Side-chain swaps in a nanobody designed against a thioredoxin-like protein

The target is a thioredoxin-like fold domain-containing protein from Alphaproteobacteria.

Target sequence: MGNFLKSASLSIILLFSVATSQAAELLMFEHVGCVVCKKFKAEMLPKYLTSKYAKEMPIRSIVAGDDAAYEGITLKSYPFYYSPTFILVEDNKELVRIRGFGGEELFWQQIANIYANHKHKFKS

Starting nanobody, numbered sequentially along the chain: EVQLVESGGGLVQAGGSLRLSCAASGSISSDNLMGWYRQAPGKQRVVVASIFTDGDAYYSNSVKGRFTISRDNAKNTVYLQMNSLKPEDTAVYYCWLFIVGRGAYWGQGTQVTVSS

Structure prediction before any mutation:
């Protein structure tokens, strides 16, 4: 009756390191009391939220003075010079910005152009 | 963690009324916009109505004069009073919330069915 010694198994601990990347966001920078910003939120935002663009470029707004809301995001310049200012951010870095809101037709053209120029960064 | 809980959906005869409610819980700043979208079978989700914390309300053309949106800011609750309901109002109604500094949040939806 022989004793069988089990050979030591090398346990390969596969560390599932998920490289965390920050998904793209459309940041809307605004001042308190901005009438154009309220018009955007009332009239344009609801349409944006149901568009194909909102899935890949989810929108959130940031009011001047709330620096915590964009902490860790690298911008090319001061974001509150115009209200609203829309900034596409990916991996916590600014890609492009839109200054102001000039109406629905223009906004769709600007968003479509941004999407076409940067969509290779949005995983399909 | 923001959560939205809808209630008040159901089956109603054409010409009837329903009142939807949506309570938002969690950390919610006072600068927000609440409202309702709907999605009919085979259609895209579209806005119905929205309301700012100051009470300014906005409506789609298809519901103006029949639906009234209101809110209770102390409870972070939005209401949709739906009068003169038509079969084309049949849809899943989604509560939504947009928080300045954060973004958009959606409820799970409540079914409204208007029979002829």
């Amino acid at each position: 009756m022989g004793n069988f010694l089990k050979s030591a198994s090398l346990s390969i601990i596969l560390l599932f390191s998920v490289a965390t990347s920050q998904a793209a966001e459309l940041l809307m920078f605004e001042h308190v009391g901005c009438v154009v910003c309220k018009k955007f939120k009332a009239e344009m935002l609801p349409k944006y939220l149901t568009s194909k663009y909102a899935k890949e470029m989810p929108i959130r707004s940031i009011v001047a003075g709330d620096d915590a809301a964009y902490e860790g995001i690298t911008l090319k310049s001061y974001p509150f010079y115009y209200s609203p200012t829309f900034i596409l951010v990916e991996d916590n870095k600014e890609l492009v910005r839109i200054r102001g809101f000039g109406g629905e037709e223009l906004f769709w053209q600007q968003i479509a152009n941004i999407y076409a120029n940067h969509k290779h960064k949005f995983k399909s | 963690e923001v959560q939205l809980v809808e209630s008040g959906g159901g089956l109603v005869q054409a010409g009837g009324s329903l009142r939807l409610s949506c309570a938002a819980s969690g950390s919610i700043s006072s600068d927000n916009l609440m409202g309702w979208y709907r999605q009919a079978p085979g259609k895209q989700r579209v806005v119905v109505a929205s309301i700012f914390t100051d009470g300014d309300a906005y409506y789609s053309n298809s519901v103006k004069g029949r639906f009234t949106i209101s809110r209770d800011n102390a409870k972070n609750t939005v209401y949709l009073q739906m009068n003169s309901l038509k079969p084309e109002d049949t849809a899943v109604y989604y509560c939504w919330l947009f928080i300045v500094g954060r973004g958009a949040y959606w409820g799970q939806g409540t079914q409204v069915t208007v029979s002829s």

All structures and outcomes below are computed predictions, and none has been confirmed by experiment.

Put simply, step 1, L33->Y/R102->Y, is predicted to make the binder stick far less tightly. In the starting design, L33 in CDR1 rests against target K41, and R102 in CDR3 only grazes target R60 and S61. The variant has no reliable modelled pose, and neither swap can be blamed alone. The starting design remains the current lead.

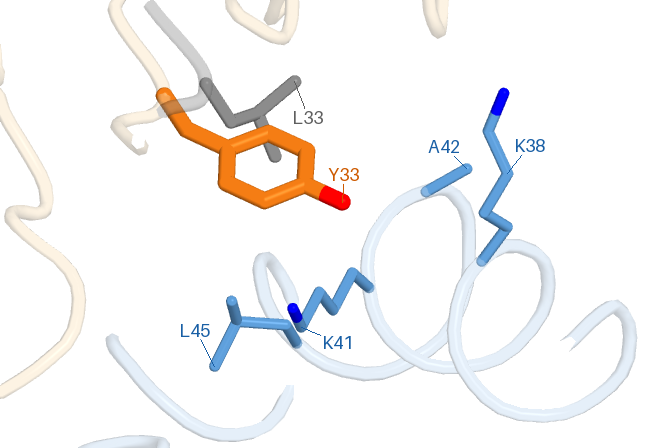
L33->Y is shown near target K38, K41, A42 and L45, with the old side chain gray, the new one orange and the target residues blue. In every panel, a dashed line is a polar contact in that particular model; the text counts only contacts that most of the models share.

In step 2, the binder with F52->H is a weaker predicted hit than the current lead. Binder F52 in CDR2 lies across the helical target residues K38, K41 and A42, whereas histidine keeps no stable contact. Its smaller, more polar ring probably suits the alanine and the lysines' hydrocarbon stems less well. F52 stays.

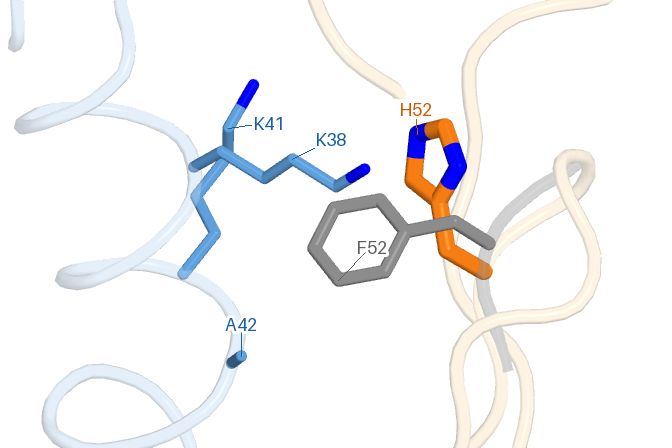
F52->H is shown beside target K38, K41 and A42.

Once G101->N is made in step 3, the binder is expected to bind more tightly. This CDR3 position keeps its backbone hydrogen bond to the backbone of S61, in a target strand. Asparagine adds a hydrogen bond to D66 in a target loop and packing against target A69, which may explain the gain in this setting. The variant becomes the current lead.

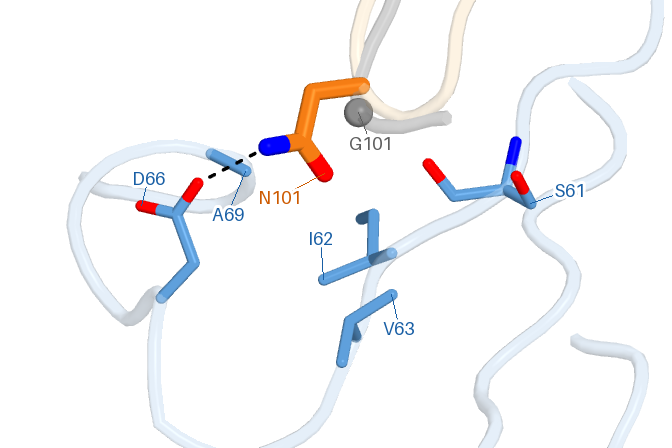
G101->N is shown with target S61, V63, D66 and A69.

Step 4, Y58->D, makes the binder stick far less tightly in the prediction. Binder Y58 in CDR2 sits against target A42. Aspartate gives up that packing and brings a negative charge close to target E43, so repulsion probably compounds the loss. The swap is dropped.

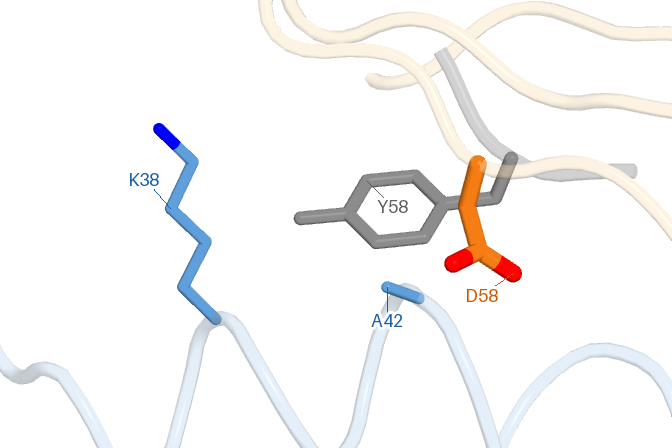
Y58->D is shown near target K38 and A42.

The binder with D56->R, step 5, is a far weaker predicted hit than the current lead. Binder D56 in CDR2 lies against target K38 and forms a salt bridge with it. The variant cannot be placed with confidence, plausibly because arginine turns that attraction into repulsion. D56 is retained.

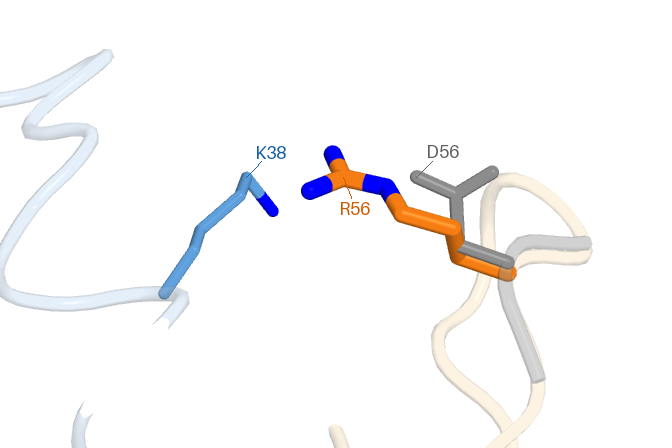
D56->R is shown next to target K38.

Once G103->I is introduced in step 6, the binder is modelled as binding far more loosely. Binder G103 in CDR3 skims target I59 and R60, and isoleucine only brushes these and P58. Meanwhile, binder N101 trades its hydrogen bond to target D66 for one to R60, suggesting that the branched side chain displaces the loop. Glycine stays.

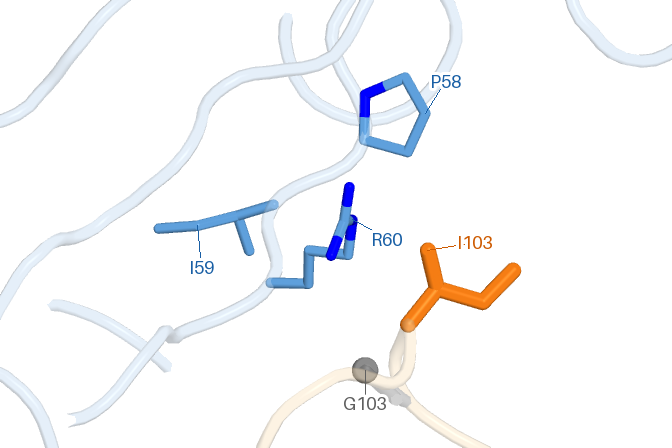
G103->I is shown alongside target P58, I59 and R60.

In plain terms, F52->L in step 7 is predicted to make the binder stick far less tightly. No dependable pose emerges to show what replaces the ring's packing against target K38, K41 and A42. Leucine is also nonpolar, so the flat shape of phenylalanine may matter as well as its hydrophobicity. The swap is discarded.

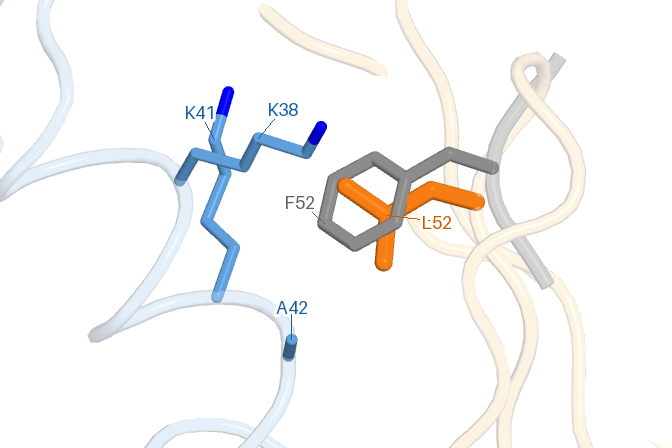
F52->L is shown with target K38, K41 and A42.

In step 8, the binder with S50->Y is a far weaker computed hit than the current lead. Binder S50 in CDR2 makes only glancing contact with target A42, and the variant's placement is uncertain. There may be too little room for a large ring beside the target helix. S50 is kept.

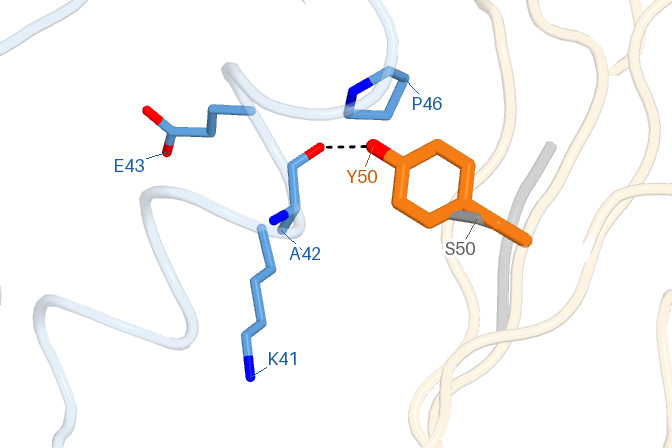
S50->Y is shown near target K41, A42, E43 and P46.

Once G103->E is made in step 9, the binder is expected to bind far more loosely. The glycine lies at the edge of target I59 and R60, yet an acid near that arginine yields no reliable pose. Together with step 6, this suggests that CDR3 needs glycine's small size or backbone freedom here. The current lead is unchanged.

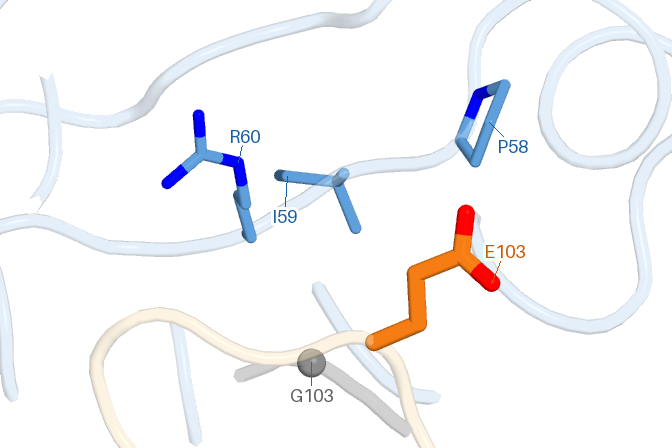
G103->E is shown beside target P58, I59 and R60.

Step 10, A104->Y, leaves the binder sticking far less tightly in the prediction. Binder A104 in CDR3 rests on target L49, and tyrosine extends this packing to P58 and I59. Binder N101 gains a hydrogen bond to the target V63 backbone and packing against D66, while framework R45 loses its packing against target T50. These contacts, mostly gains, do not explain the drop. A104 stays.

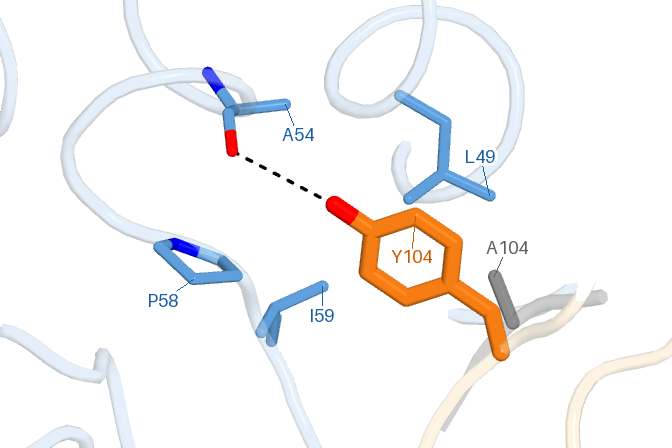
A104->Y is shown among target L49, A54, P58 and I59.

The binder with S50->T/N101->W, step 11, is a far weaker predicted hit than the current lead. Threonine grazes target A42, as serine does, and also P46. Tryptophan still engages target D66 and A69 but loses the backbone pairing with S61, while binder W106 gains contact with target T50. The lost pairing may be costly, though neither swap is tested alone. Both are dropped.

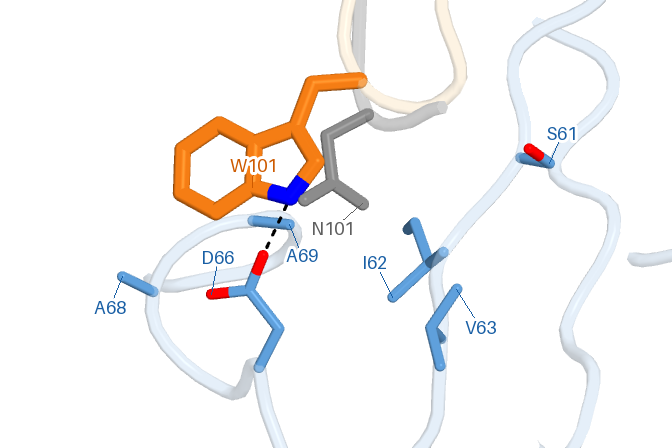
N101->W is shown with target S61, V63, D66 and A69.

With F52->D in place in step 12, the binder is computed to bind far more loosely. Aspartate might in principle pair with target K38 or K41, but the variant has no trustworthy pose. As with histidine and leucine, losing the phenyl ring that covers those lysines and A42 is the likely cause. F52 again stays.

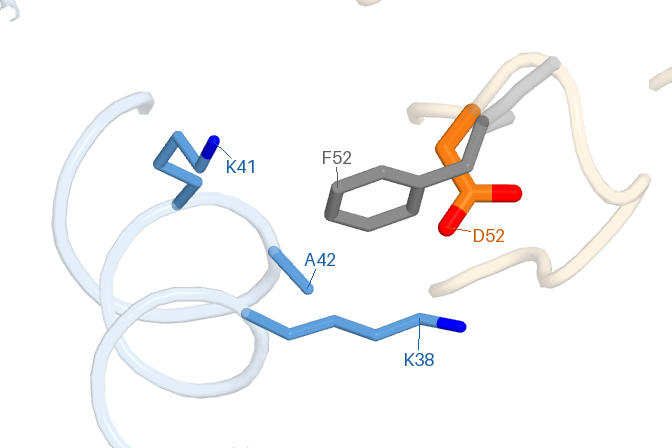
F52->D is shown near target K38, K41 and A42.

Put simply, S50->H/Y58->L in step 13 is predicted to make the binder stick far less tightly. Both original residues face target A42, the serine only lightly, and the variant cannot be positioned reliably. Crowding at binder position 50 or loss of the ring at 58 could each contribute. Neither swap is kept.

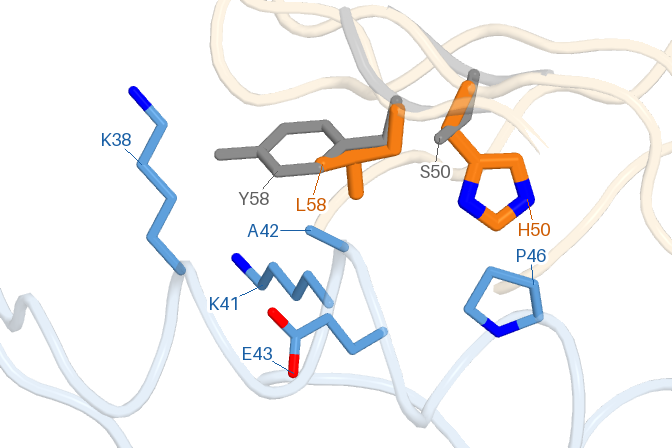
S50->H/Y58->L is laid onto the earlier design's pose, near target K38, K41, A42, E43 and P46.

In step 14, the binder with V100->T is a stronger predicted hit than the current lead. Binder V100 in CDR3 only brushes target E30, K41, S61 and V63, whereas threonine settles against V63. A hydroxyl on a side chain of similar shape may better suit these partly polar surroundings. The variant becomes the current lead.

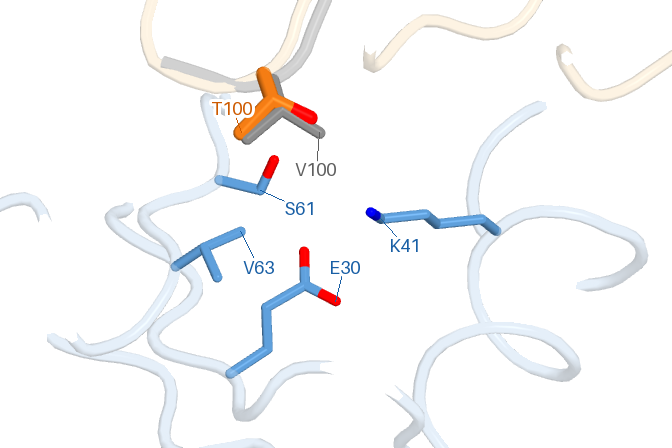
V100->T is shown among target E30, K41, S61 and V63.

Once D31->I/L33->I is made in step 15, the binder is expected to bind more tightly. In CDR1, D31 grazes target V63 and its replacement has no lasting contact, while I33 lies against target K41 as leucine does. Binder N32 gains a hydrogen bond to K41, and binder T100 loses its packing against V63. A repositioned CDR1 may explain the gain, but neither swap can be credited alone. Both join the current lead.

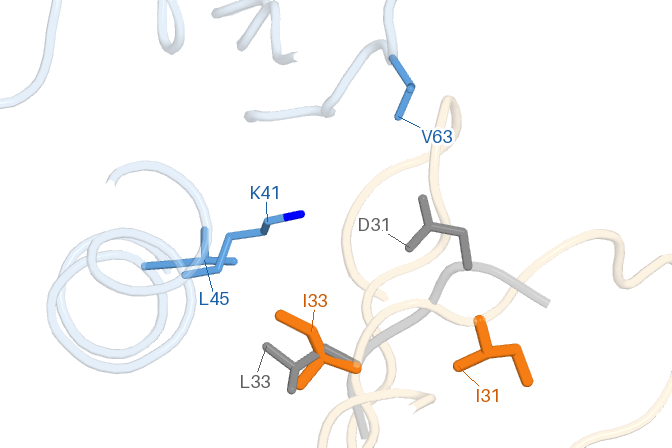
D31->I/L33->I is shown with target K41, L45 and V63.

Step 16, N101->S, is predicted to leave the binder sticking about as before. Serine preserves the backbone's hydrogen bonds to target R60 and S61 and still bonds to D66, losing only the packing against target A69. That packing therefore seems dispensable. The current lead keeps N101.

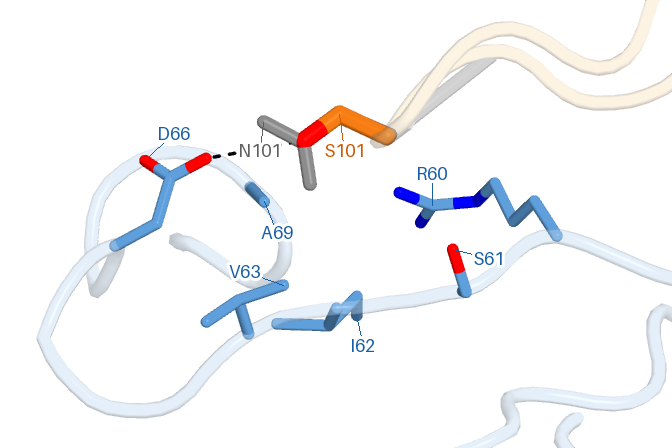
N101->S is shown beside target R60, S61, D66 and A69.

The binder with N32->H, step 17, is a weaker predicted hit than the current lead. Histidine at this CDR1 position retains the hydrogen bond to target K41 and adds packing against it, so the contacts do not account for the decline. N32 stays.

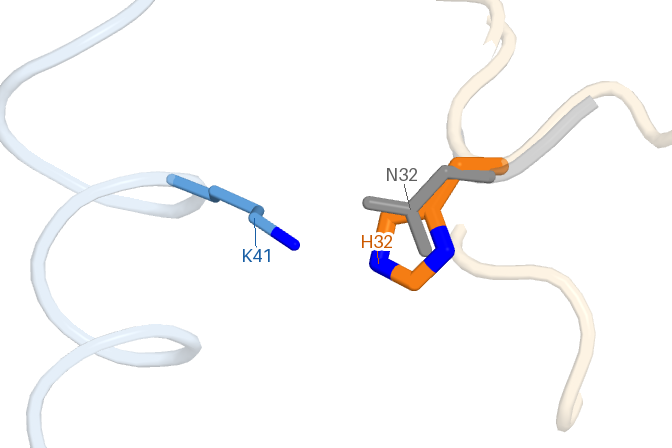
N32->H is shown next to target K41.

Once I33->N is introduced in step 18, the binder is modelled as binding far more loosely. Packing against target K41 fades to a light touch, and binder N32 loses its hydrogen bond to that lysine. A nonpolar residue at 33 probably supports the lysine's stem and helps align the neighbouring bond. I33 is retained.

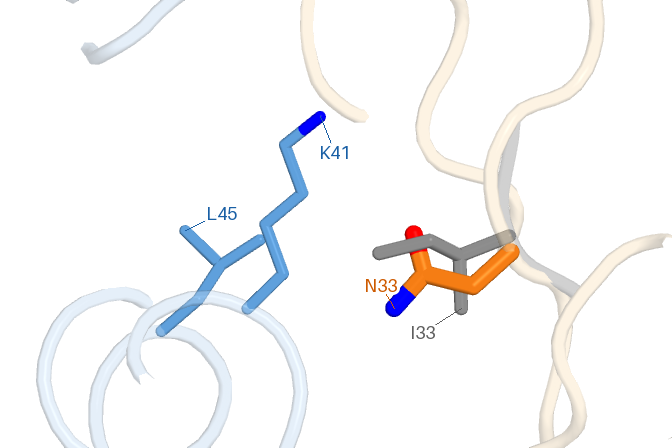
I33->N is shown near target K41 and L45.

In plain terms, N101->G in step 19 is predicted to leave the binder sticking much as before. Contacts with target D66 and A69 disappear, but the backbone still bonds to target R60 and S61, and binder T100 regains packing against target V63. The advantage of asparagine in step 3 thus appears to depend on the surrounding sequence, with T100 perhaps compensating here. N101 stays.

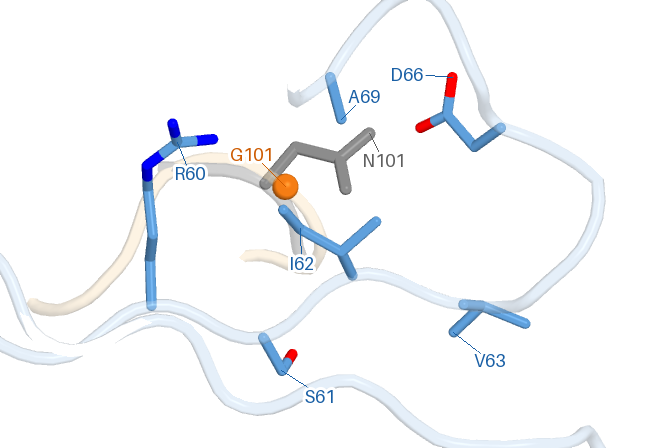
N101->G is shown with target R60, S61, V63, D66 and A69.

The best design overall is the one from step 15, carrying D31->I/L33->I/V100->T/G101->N. It is predicted to bind far better than the starting design, and its interface is modelled with confidence.

Final sequence: EVQLVESGGGLVQAGGSLRLSCAASGSISSINIMGWYRQAPGKQRVVVASIFTDGDAYYSNSVKGRFTISRDNAKNTVYLQMNSLKPEDTAVYYCWLFITNRGAYWGQGTQVTVSS

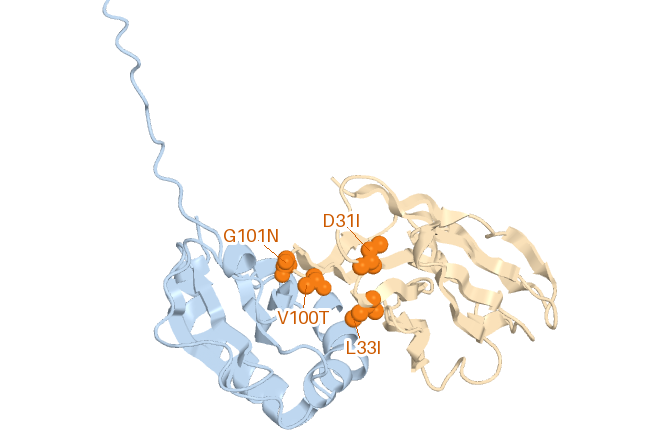
The whole final complex is shown with the target pale blue, the binder pale orange and the side chains that differ from the start as orange spheres.

The predictions favor a binder that meets the target's helical K38, K41 and A42 with both nonpolar and polar groups. On the binder, this means phenylalanine at 52, tyrosine at 58 and a nonpolar residue such as isoleucine at 33, with acids at 54 and 56 to pair with target K38 and asparagine at 32 to bond with target K41. Binder Y37, V47, W96 and F98 cover target L45, P46, L49, T50 and the strand from I59 to S61, although no swap tests them.

Along that strand, the predictions favor threonine at binder position 100 and a compact residue at 101 that preserves backbone pairing with target S61. Asparagine, serine and glycine serve about equally there in the final setting. The predictions disfavor replacing binder F52 or G103, a positive charge at 56, an acid at 58 near target E43, asparagine at 33, histidine at 32 and bulky rings at 50 or 104. Added contacts alone do not ensure tighter predicted binding to this target.